# Antibody Fv variants against a Pseudomonas DUF2511 domain-containing protein

Target sequence: MLKEMVGTGLLLAAFALVGCSGQDEGKEVSAKDFGDDWPFTVSSVQLFCEPNPPKAFMKAPDGSFYALNASAKRFAQQRGWLEVKRVLKPSRWIEGVPADYLTISQQAIELCPQS

Starting Fv, with heavy (HC) and light (LC) chains each numbered sequentially: VH: EVQLVESGGGLIQPGGSLRLSCVVSGFDIDDSGISWIRQAPGKGLEWVSVIHSVGVTLYADSVKGRFTISRDSSQNTLYLQMNSLRAEDTAVYYCARLYSRNFAWGQGTLVTVSS VL: DIQMTQSPSPLSASVGDRVTITCQASQDVRKFVNWYQQKPGKAPKLLIHDASKLQAGVPSRFSGSGSGTDFTFTISSLQPEDIATYYCQQNLSFPLTFGGGTKVEIK

Predicted structure:
Amino acid sequence: MLKEMVGTGLLLAAFALVGCSGQDEGKEVSAKDFGDDWPFTVSSVQLFCEPNPPKAFMKAPDGSFYALNASAKRFAQQRGWLEVKRVLKPSRWIEGVPADYLTISQQAIELCPQS
Amino acid sequence: EVQLVESGGGLIQPGGSLRLSCVVSGFDIDDSGISWIRQAPGKGLEWVSVIHSVGVTLYADSVKGRFTISRDSSQNTLYLQMNSLRAEDTAVYYCARLYSRNFAWGQGTLVTVSS
Amino acid sequence: DIQMTQSPSPLSASVGDRVTITCQASQDVRKFVNWYQQKPGKAPKLLIHDASKLQAGVPSRFSGSGSGTDFTFTISSLQPEDIATYYCQQNLSFPLTFGGGTKVEIK
């Protein structure tokens, strides 16, 4: 009883106080920094990394989250992360292929502790 | 640390076949497009082939129909199958990421086609 | 295919000299030109992308400029460690194509 009541109440209060604060304050990157190589249909995103294993993901201006690497894609359903192709431009080089975003994904991975 | 390590070069007679390998570490081969670039002894650089992260392949006209680029995601390895080799295919062969801002090159493997 | 023509080749200069290498594309490549340094027995190293953007960790004596068909690569004060062959590469479209290279030598 006390264990369940404390766990439930504390968990809700912790989410209310600290909640999405860390999620809302990712590393901002924008089209200005990348020019013509900017891969997304939105002008800026916030980058994040969840460790163990490193899961690169980003927040778009509309508040949606997108998985950026293989590990993040495996956890995407559990985390509510969308497929990044929804916000990818076409490749500049290859017709019918989405833009490459590896540089962005690697910047996100750098936010995790390096082992 | 990103590393690309080529192997499989050697001496071969004209008309022969050879398979080059490029073992990749520091990133998932499925997350980036990777090219083969070659350099004849004492000469300049020539792009040979690319496999894009979504599996689309492109080839230089000089090698179309003779060379096949492929990858094995479970081994994080890129391949170049070279058939019907000619003297002008003599070169150091590099694997490289060329169209991401995160450029990386292997150290190369020498292919000599000589009778 | 887009052809890239480099000059001069080769180039001799003294330590401390300003070195200028030019590259001309056979058609408009906008700003999509990369510059590489290659030392003997080594893989090429990217110095500059998109005509003028210096890669991280590359000394500021290296610079690039141009757009369209005419591109320039400059070493403001040549150092002994800059002895290498330099290549331009158009990055507009496949096939990716390189200039013929400029071997920079001291003296």

All structures and effects described here came from a prediction model, and no binding was measured.

## The CDR-H3 region and neighbouring loops

The first variant was HC Y99R + HC S100N + LC N91D. HC Y99 had rested against target W93 and D100, HC S100 had grazed the target, and LC N91 had made backbone hydrogen bonds to target R92 and W93. The modelled interface deteriorated sharply. No reliable pose emerged, so no single swap could be blamed.

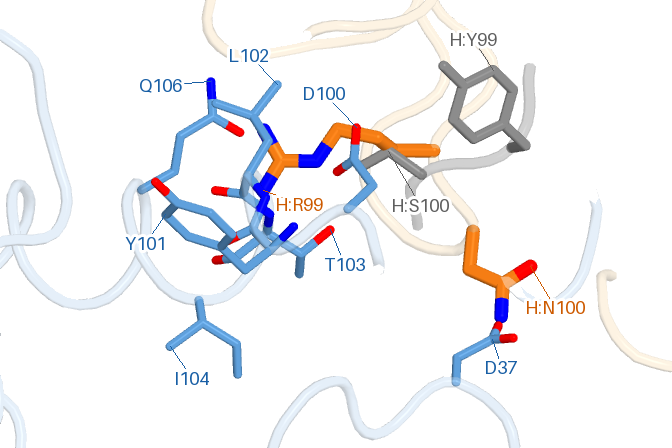
HC Y99R + HC S100N overlaid on the parent pose near target D100 and T103, with old side chains gray, new ones orange and target residues blue. Only one of the repeated predictions is pictured each time, with dashes for its possible hydrogen bonds; the text follows the consensus of the predictions, so the two can differ.

HC V54L + HC R101Q changed a valine touching target V97 and P98, and an arginine that met target F34 and formed a salt bridge with D37. This was predicted to diminish binding greatly. The pose was uncertain, but removing a positive charge from an acidic patch may have contributed.

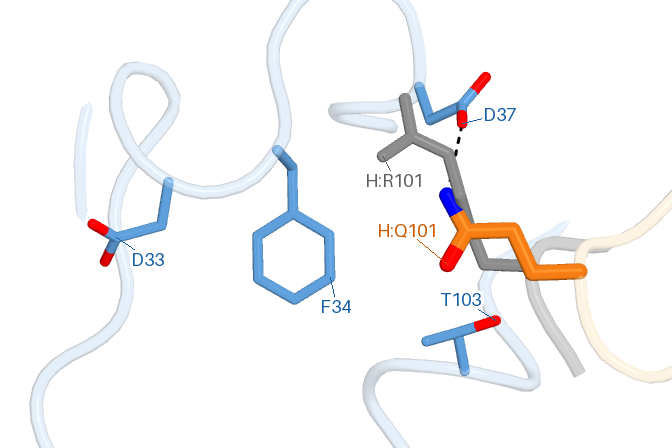
HC R101Q near target D33, F34 and D37.

HC R97H + HC Y99W + LC F94R replaced side chains lying against target L102, W93/D100 and W93/I94, respectively. The modelled interaction got much weaker. The Fv could not be placed reliably, perhaps because several packing contacts changed at once.

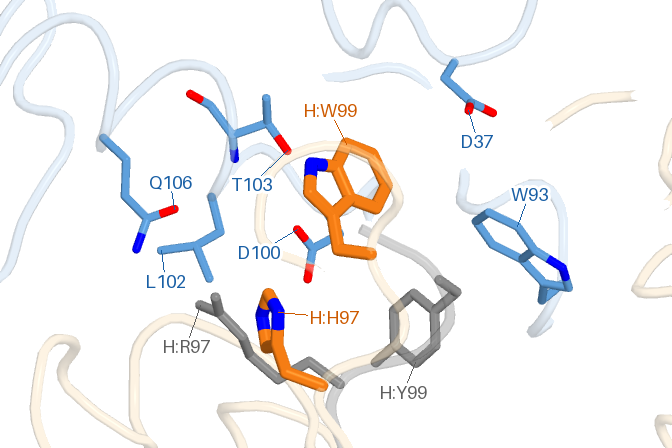
HC R97H + HC Y99W overlaid on the parent pose near target W93, D100 and L102.

HC Y99N + HC S100Y + HC R101K rewrote the stretch facing target W93, D100, F34 and D37. The variant was expected to be a far weaker binder. It had no dependable pose, so keeping a positive charge at HC 101 was not sufficient in this combination.

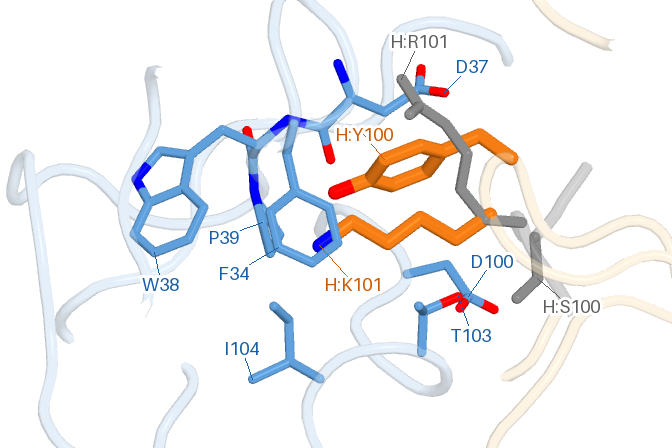
HC S100Y + HC R101K overlaid on the parent pose near target F34, D37 and T103.

## The CDR1 loops and the CDR3 pair

In HC D28R + HC D31Y + LC S93G, the original residues had only brushed the target, the aspartates around A70 and the serine at W93. Predicted binding fell steeply. Those faint contacts did not explain the loss, and the new pose was unresolved.

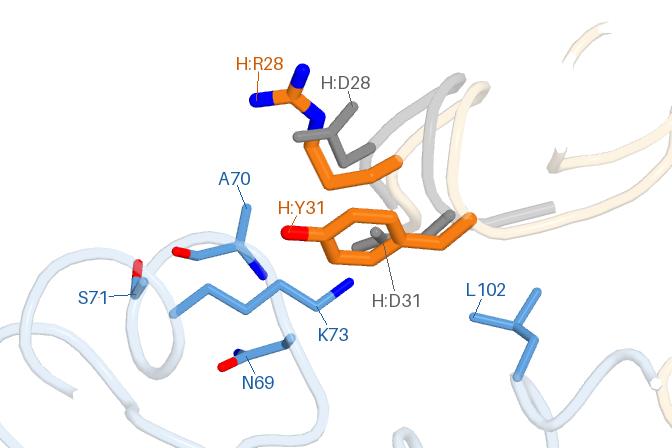
HC D28R + HC D31Y overlaid on the parent pose near target N69, A70 and K73.

LC K31P + LC F32Y + LC F94I altered a lysine paired with target D36 and two rings contacting target D36/R92 and W93/I94. The modelled interaction was essentially unchanged, and the parent sequence was kept. LC P31 lost the salt bridge and LC I94 touched only target W93, but LC Y32 added a hydrogen bond to target D36, possibly compensating.

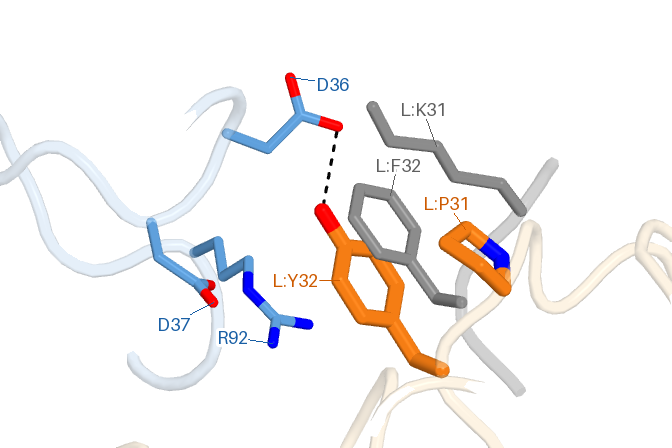
LC K31P + LC F32Y near target D36, D37 and R92.

HC Y99N + HC R101W + LC S93Y exchanged the tyrosine on target W93 and D100, the arginine paired with target D37, and a serine skimming target W93. The modelled interface deteriorated badly. With no trustworthy pose, the loss of packing and charge pairing was only a plausible cause.

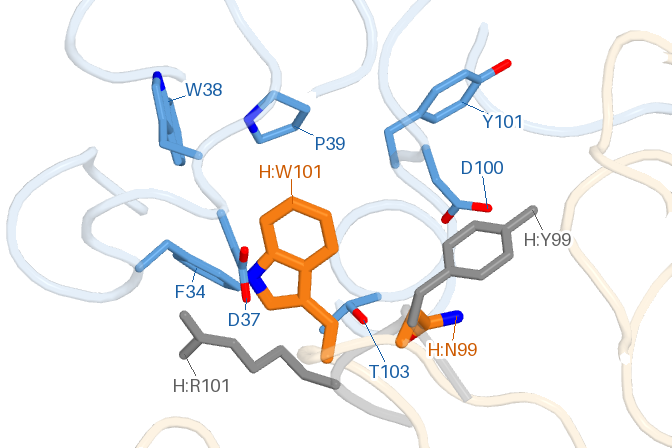
HC Y99N + HC R101W overlaid on the parent pose near target F34, D37 and D100.

LC R30P + LC L92A + LC F94T involved a salt bridge to target D36, a backbone hydrogen bond to R92, and packing against W93 and I94. A much weaker binder was predicted. Its placement was unclear, though neither proline nor threonine seemed suited to the contacts it inherited.

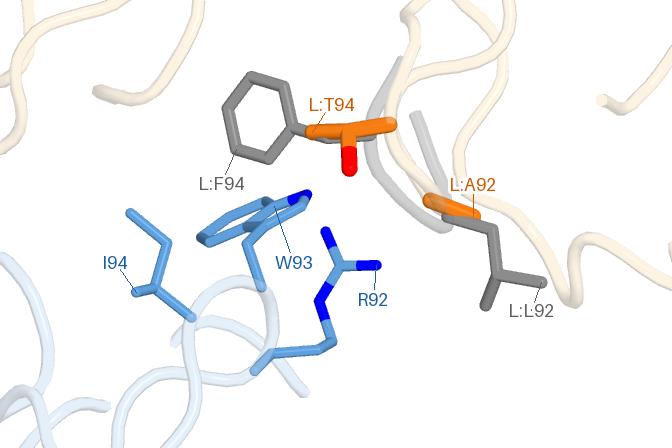
LC L92A + LC F94T overlaid on the parent pose near target R92, W93 and I94.

## Around target residues 88 to 102

Next came HC S53W + LC N91H. The serine had no lasting contact, while the asparagine made backbone hydrogen bonds to target R92 and W93. The pair was predicted to boost binding greatly and entered the parent sequence.

HC W53 lay against target K85, L88, P98, D100 and Y101 and hydrogen-bonded to the A99 backbone. LC H91 kept the backbone bonds and added a hydrogen bond to target R92, while HC D31 and G33 also gained contacts. The large indole probably filled unused space, although neither swap was tested alone.

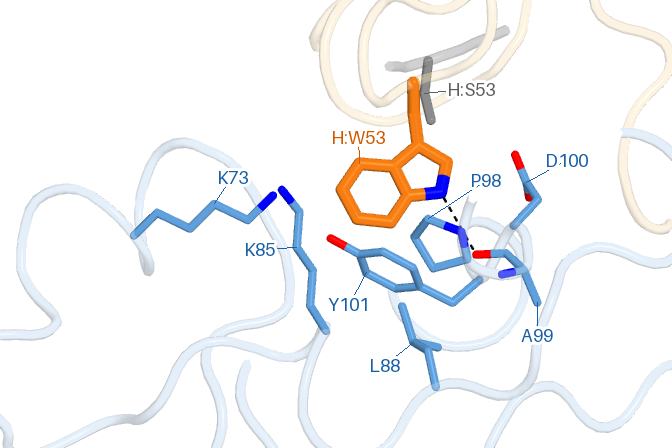
HC S53W among target L88, P98, A99, D100 and Y101.

HC S32A + HC Y99M + HC S100G changed residues that touched target L102, covered W93 and D100, and grazed T103, respectively. The modelled interface improved, and all three swaps were carried forward. HC A32 still met target L102, HC M99 met target W93, and HC R101 gained packing against target D37. Alanine may have suited the nonpolar leucine, while flexible methionine and glycine may have let CDR-H3 settle.

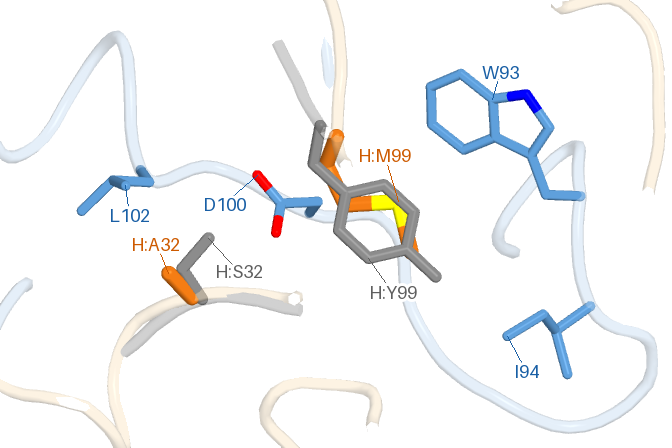
HC S32A + HC Y99M near target W93, D100 and L102.

Before HC D31Y + LC F32D + LC S93L, the aspartate had contacted target N69 and the A70 backbone, the phenylalanine had covered target D36 and R92, and the serine had skimmed target W93. The modelled interaction got far weaker. No pose was convincing, but a lost hydrogen bond and a new carboxylate beside target D36 were possible causes.

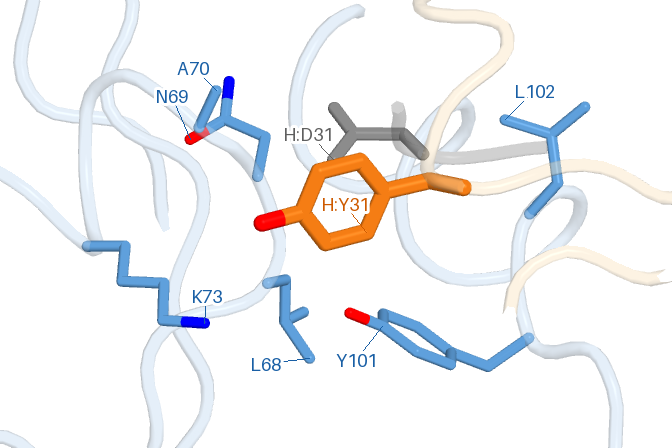
HC D31Y near target N69, A70 and K73.

HC D28M + HC W53F + HC F103Q replaced an aspartate on target A70, the tryptophan bonded to target A99, and a phenylalanine without steady target contact. This was predicted to diminish binding severely. HC M28 only grazed target A70, and HC F53 lost target L88 and the backbone hydrogen bond. Phenylalanine is smaller and lacks the indole NH, which may explain part of the drop.

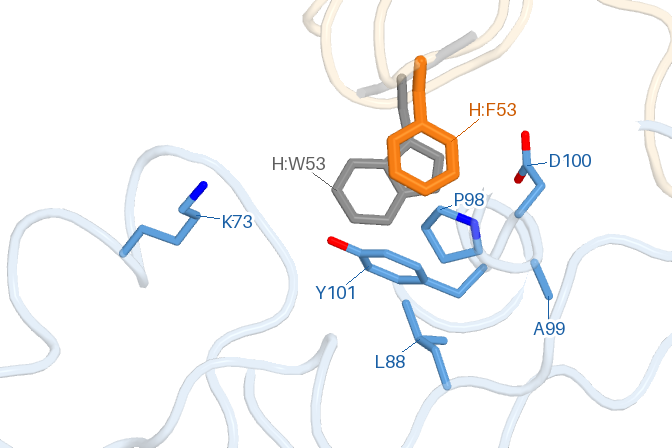
HC W53F near target L88, P98, A99 and Y101.

## CDR-H2, the light chain and target W93

HC H52W + LC D50R + LC H91D followed. HC H52 had touched target I94, V97 and P98, LC D50 had sat near the like-charged target D37, and LC H91 had bonded to target R92 and W93. The variant was expected to be a stronger binder and became the parent sequence.

HC W52 kept a hydrogen bond to the target P98 backbone and extended to S91, W93 and D100. LC R50 formed a salt bridge with target D37, despite approaching the positive R92, and LC D91 retained a backbone bond to target R92. Broader packing and relief of acid-acid repulsion were both plausible contributors.

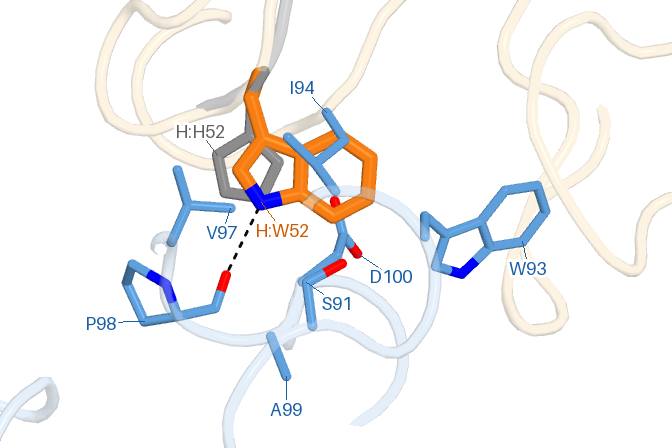
HC H52W among target S91, W93, I94, V97 and P98.

HC G26I + HC L58P + LC F94L altered a glycine whose backbone bonded to target Q106, a leucine on target I94, and a ring on target W93 and I94. The modelled interaction got stronger, and the swaps were kept. HC P58 still met target I94, LC L94 met target W93, and HC W52 gained target A99. However, the bond to target Q106 and several other contacts disappeared, leaving the gain without a clear explanation.

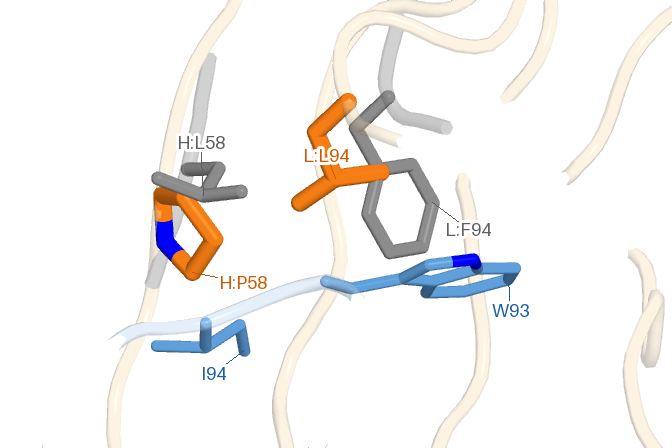
HC L58P + LC F94L beside target W93 and I94.

HC L98F + LC D91S + LC L96F enlarged two leucines near target W93 and removed an aspartate that by then formed a salt bridge with target R92. The modelled interface deteriorated markedly. LC F96 still touched target W93, but HC F98 made no stable contact, LC S91 kept only a backbone bond to target W93, and HC R101 lost its bridge to target D37. The lost charge pairs may have outweighed those gained elsewhere.

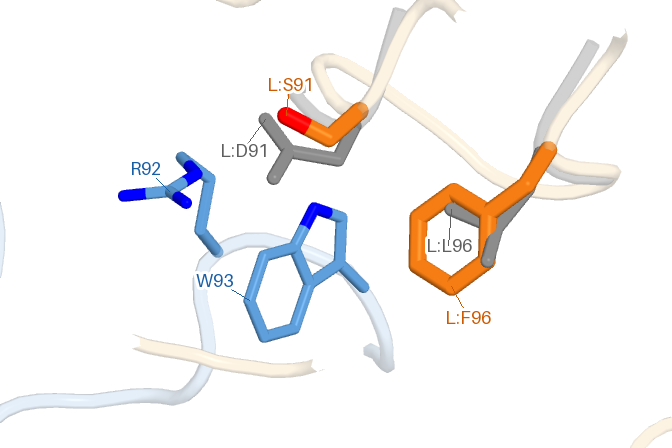
LC D91S + LC L96F beside target R92 and W93.

HC W52H + HC M99R + LC L94P replaced three side chains that all pressed against target W93. Predicted binding dropped sharply. HC H52 no longer reached that ring, HC R99 brought positive charge near target R92, and LC D91 lost its backbone bonds. Reduced packing and repulsion were likely reasons, consistent with the earlier variant carrying HC R99.

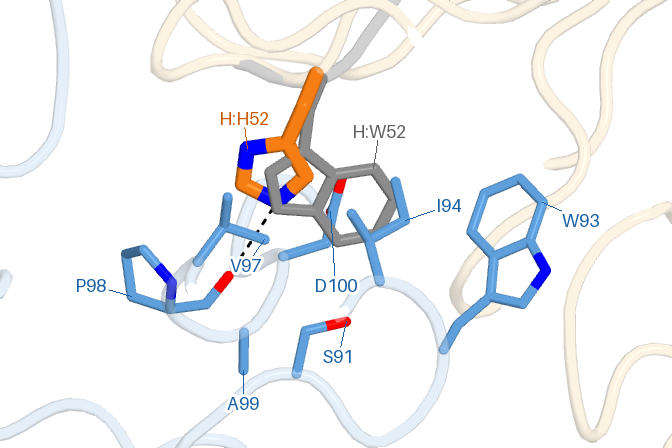
HC W52H near target W93, I94, V97 and P98.

## The target helix at Q106 and the loop at R92

HC N102Y + LC L94I changed an asparagine hydrogen-bonded to target T103 and a leucine on target W93. Predicted binding stayed about level, so the parent sequence stood. HC Y102 traded the hydrogen bond for packing against target L102 and Q106, apparently an even exchange, while LC I94 held onto target W93.

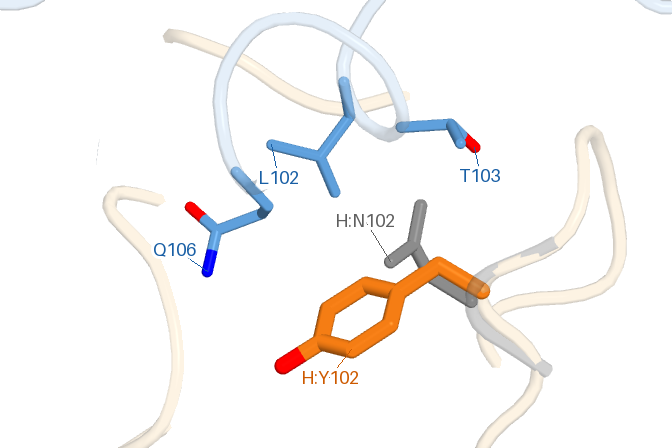
HC N102Y near target L102, T103 and Q106.

LC F32P + LC D91E + LC S93N affected the ring over target D36 and R92, the aspartate paired with target R92, and a serine brushing target W93. The variant was expected to be a much weaker binder. LC P32 hardly reached the target, while LC E91 lost the salt bridge and lay near the acidic target D37. Lost aromatic packing and a misplaced charge probably contributed.

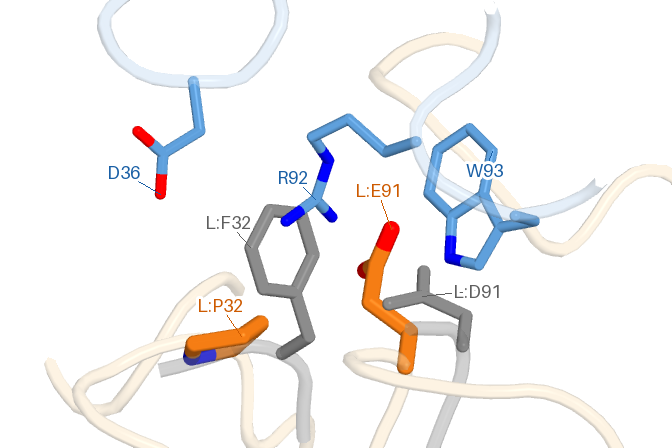
LC F32P + LC D91E near target D36, R92 and W93.

## The whole interface

The best design carried HC G26I + S32A + H52W + S53W + L58P + Y99M + S100G and LC D50R + N91D + F94L. It had a confidently modelled interface and was expected to be a far stronger binder than the starting Fv.

Final sequence: VH: EVQLVESGGGLIQPGGSLRLSCVVSIFDIDDAGISWIRQAPGKGLEWVSVIWWVGVTPYADSVKGRFTISRDSSQNTLYLQMNSLRAEDTAVYYCARLMGRNFAWGQGTLVTVSS VL: DIQMTQSPSPLSASVGDRVTITCQASQDVRKFVNWYQQKPGKAPKLLIHRASKLQAGVPSRFSGSGSGTDFTFTISSLQPEDIATYYCQQDLSLPLTFGGGTKVEIK

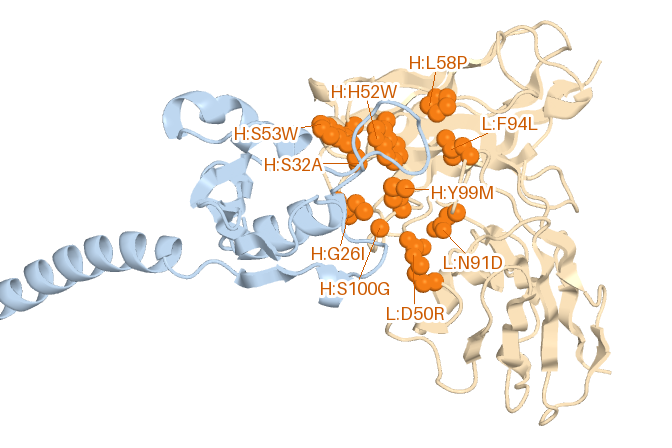
The final complex, with the target pale blue, the binder pale orange and side chains that differ from the start as orange spheres.

The predictions favored broad packing over the target's 88 to 102 stretch. Tryptophans at HC 52 and 53 supplied both large surfaces and hydrogen bonds to the target backbone. Nonpolar side chains at HC 99, LC 94 and LC 96 surrounded target W93, and an aromatic ring at LC 32 covered target D36 and R92.

They also favored matched charges: HC R101 and LC R50 at target D37, LC R30 at target D36, HC R97 at target D100, and the short LC D91 at target R92.

The predictions argued against shrinking either tryptophan, replacing HC R101, putting arginine or asparagine at HC 99, placing tyrosine at HC 31, or removing the LC 32 ring. Because every variant combined swaps, each of these single-position preferences remained an inference.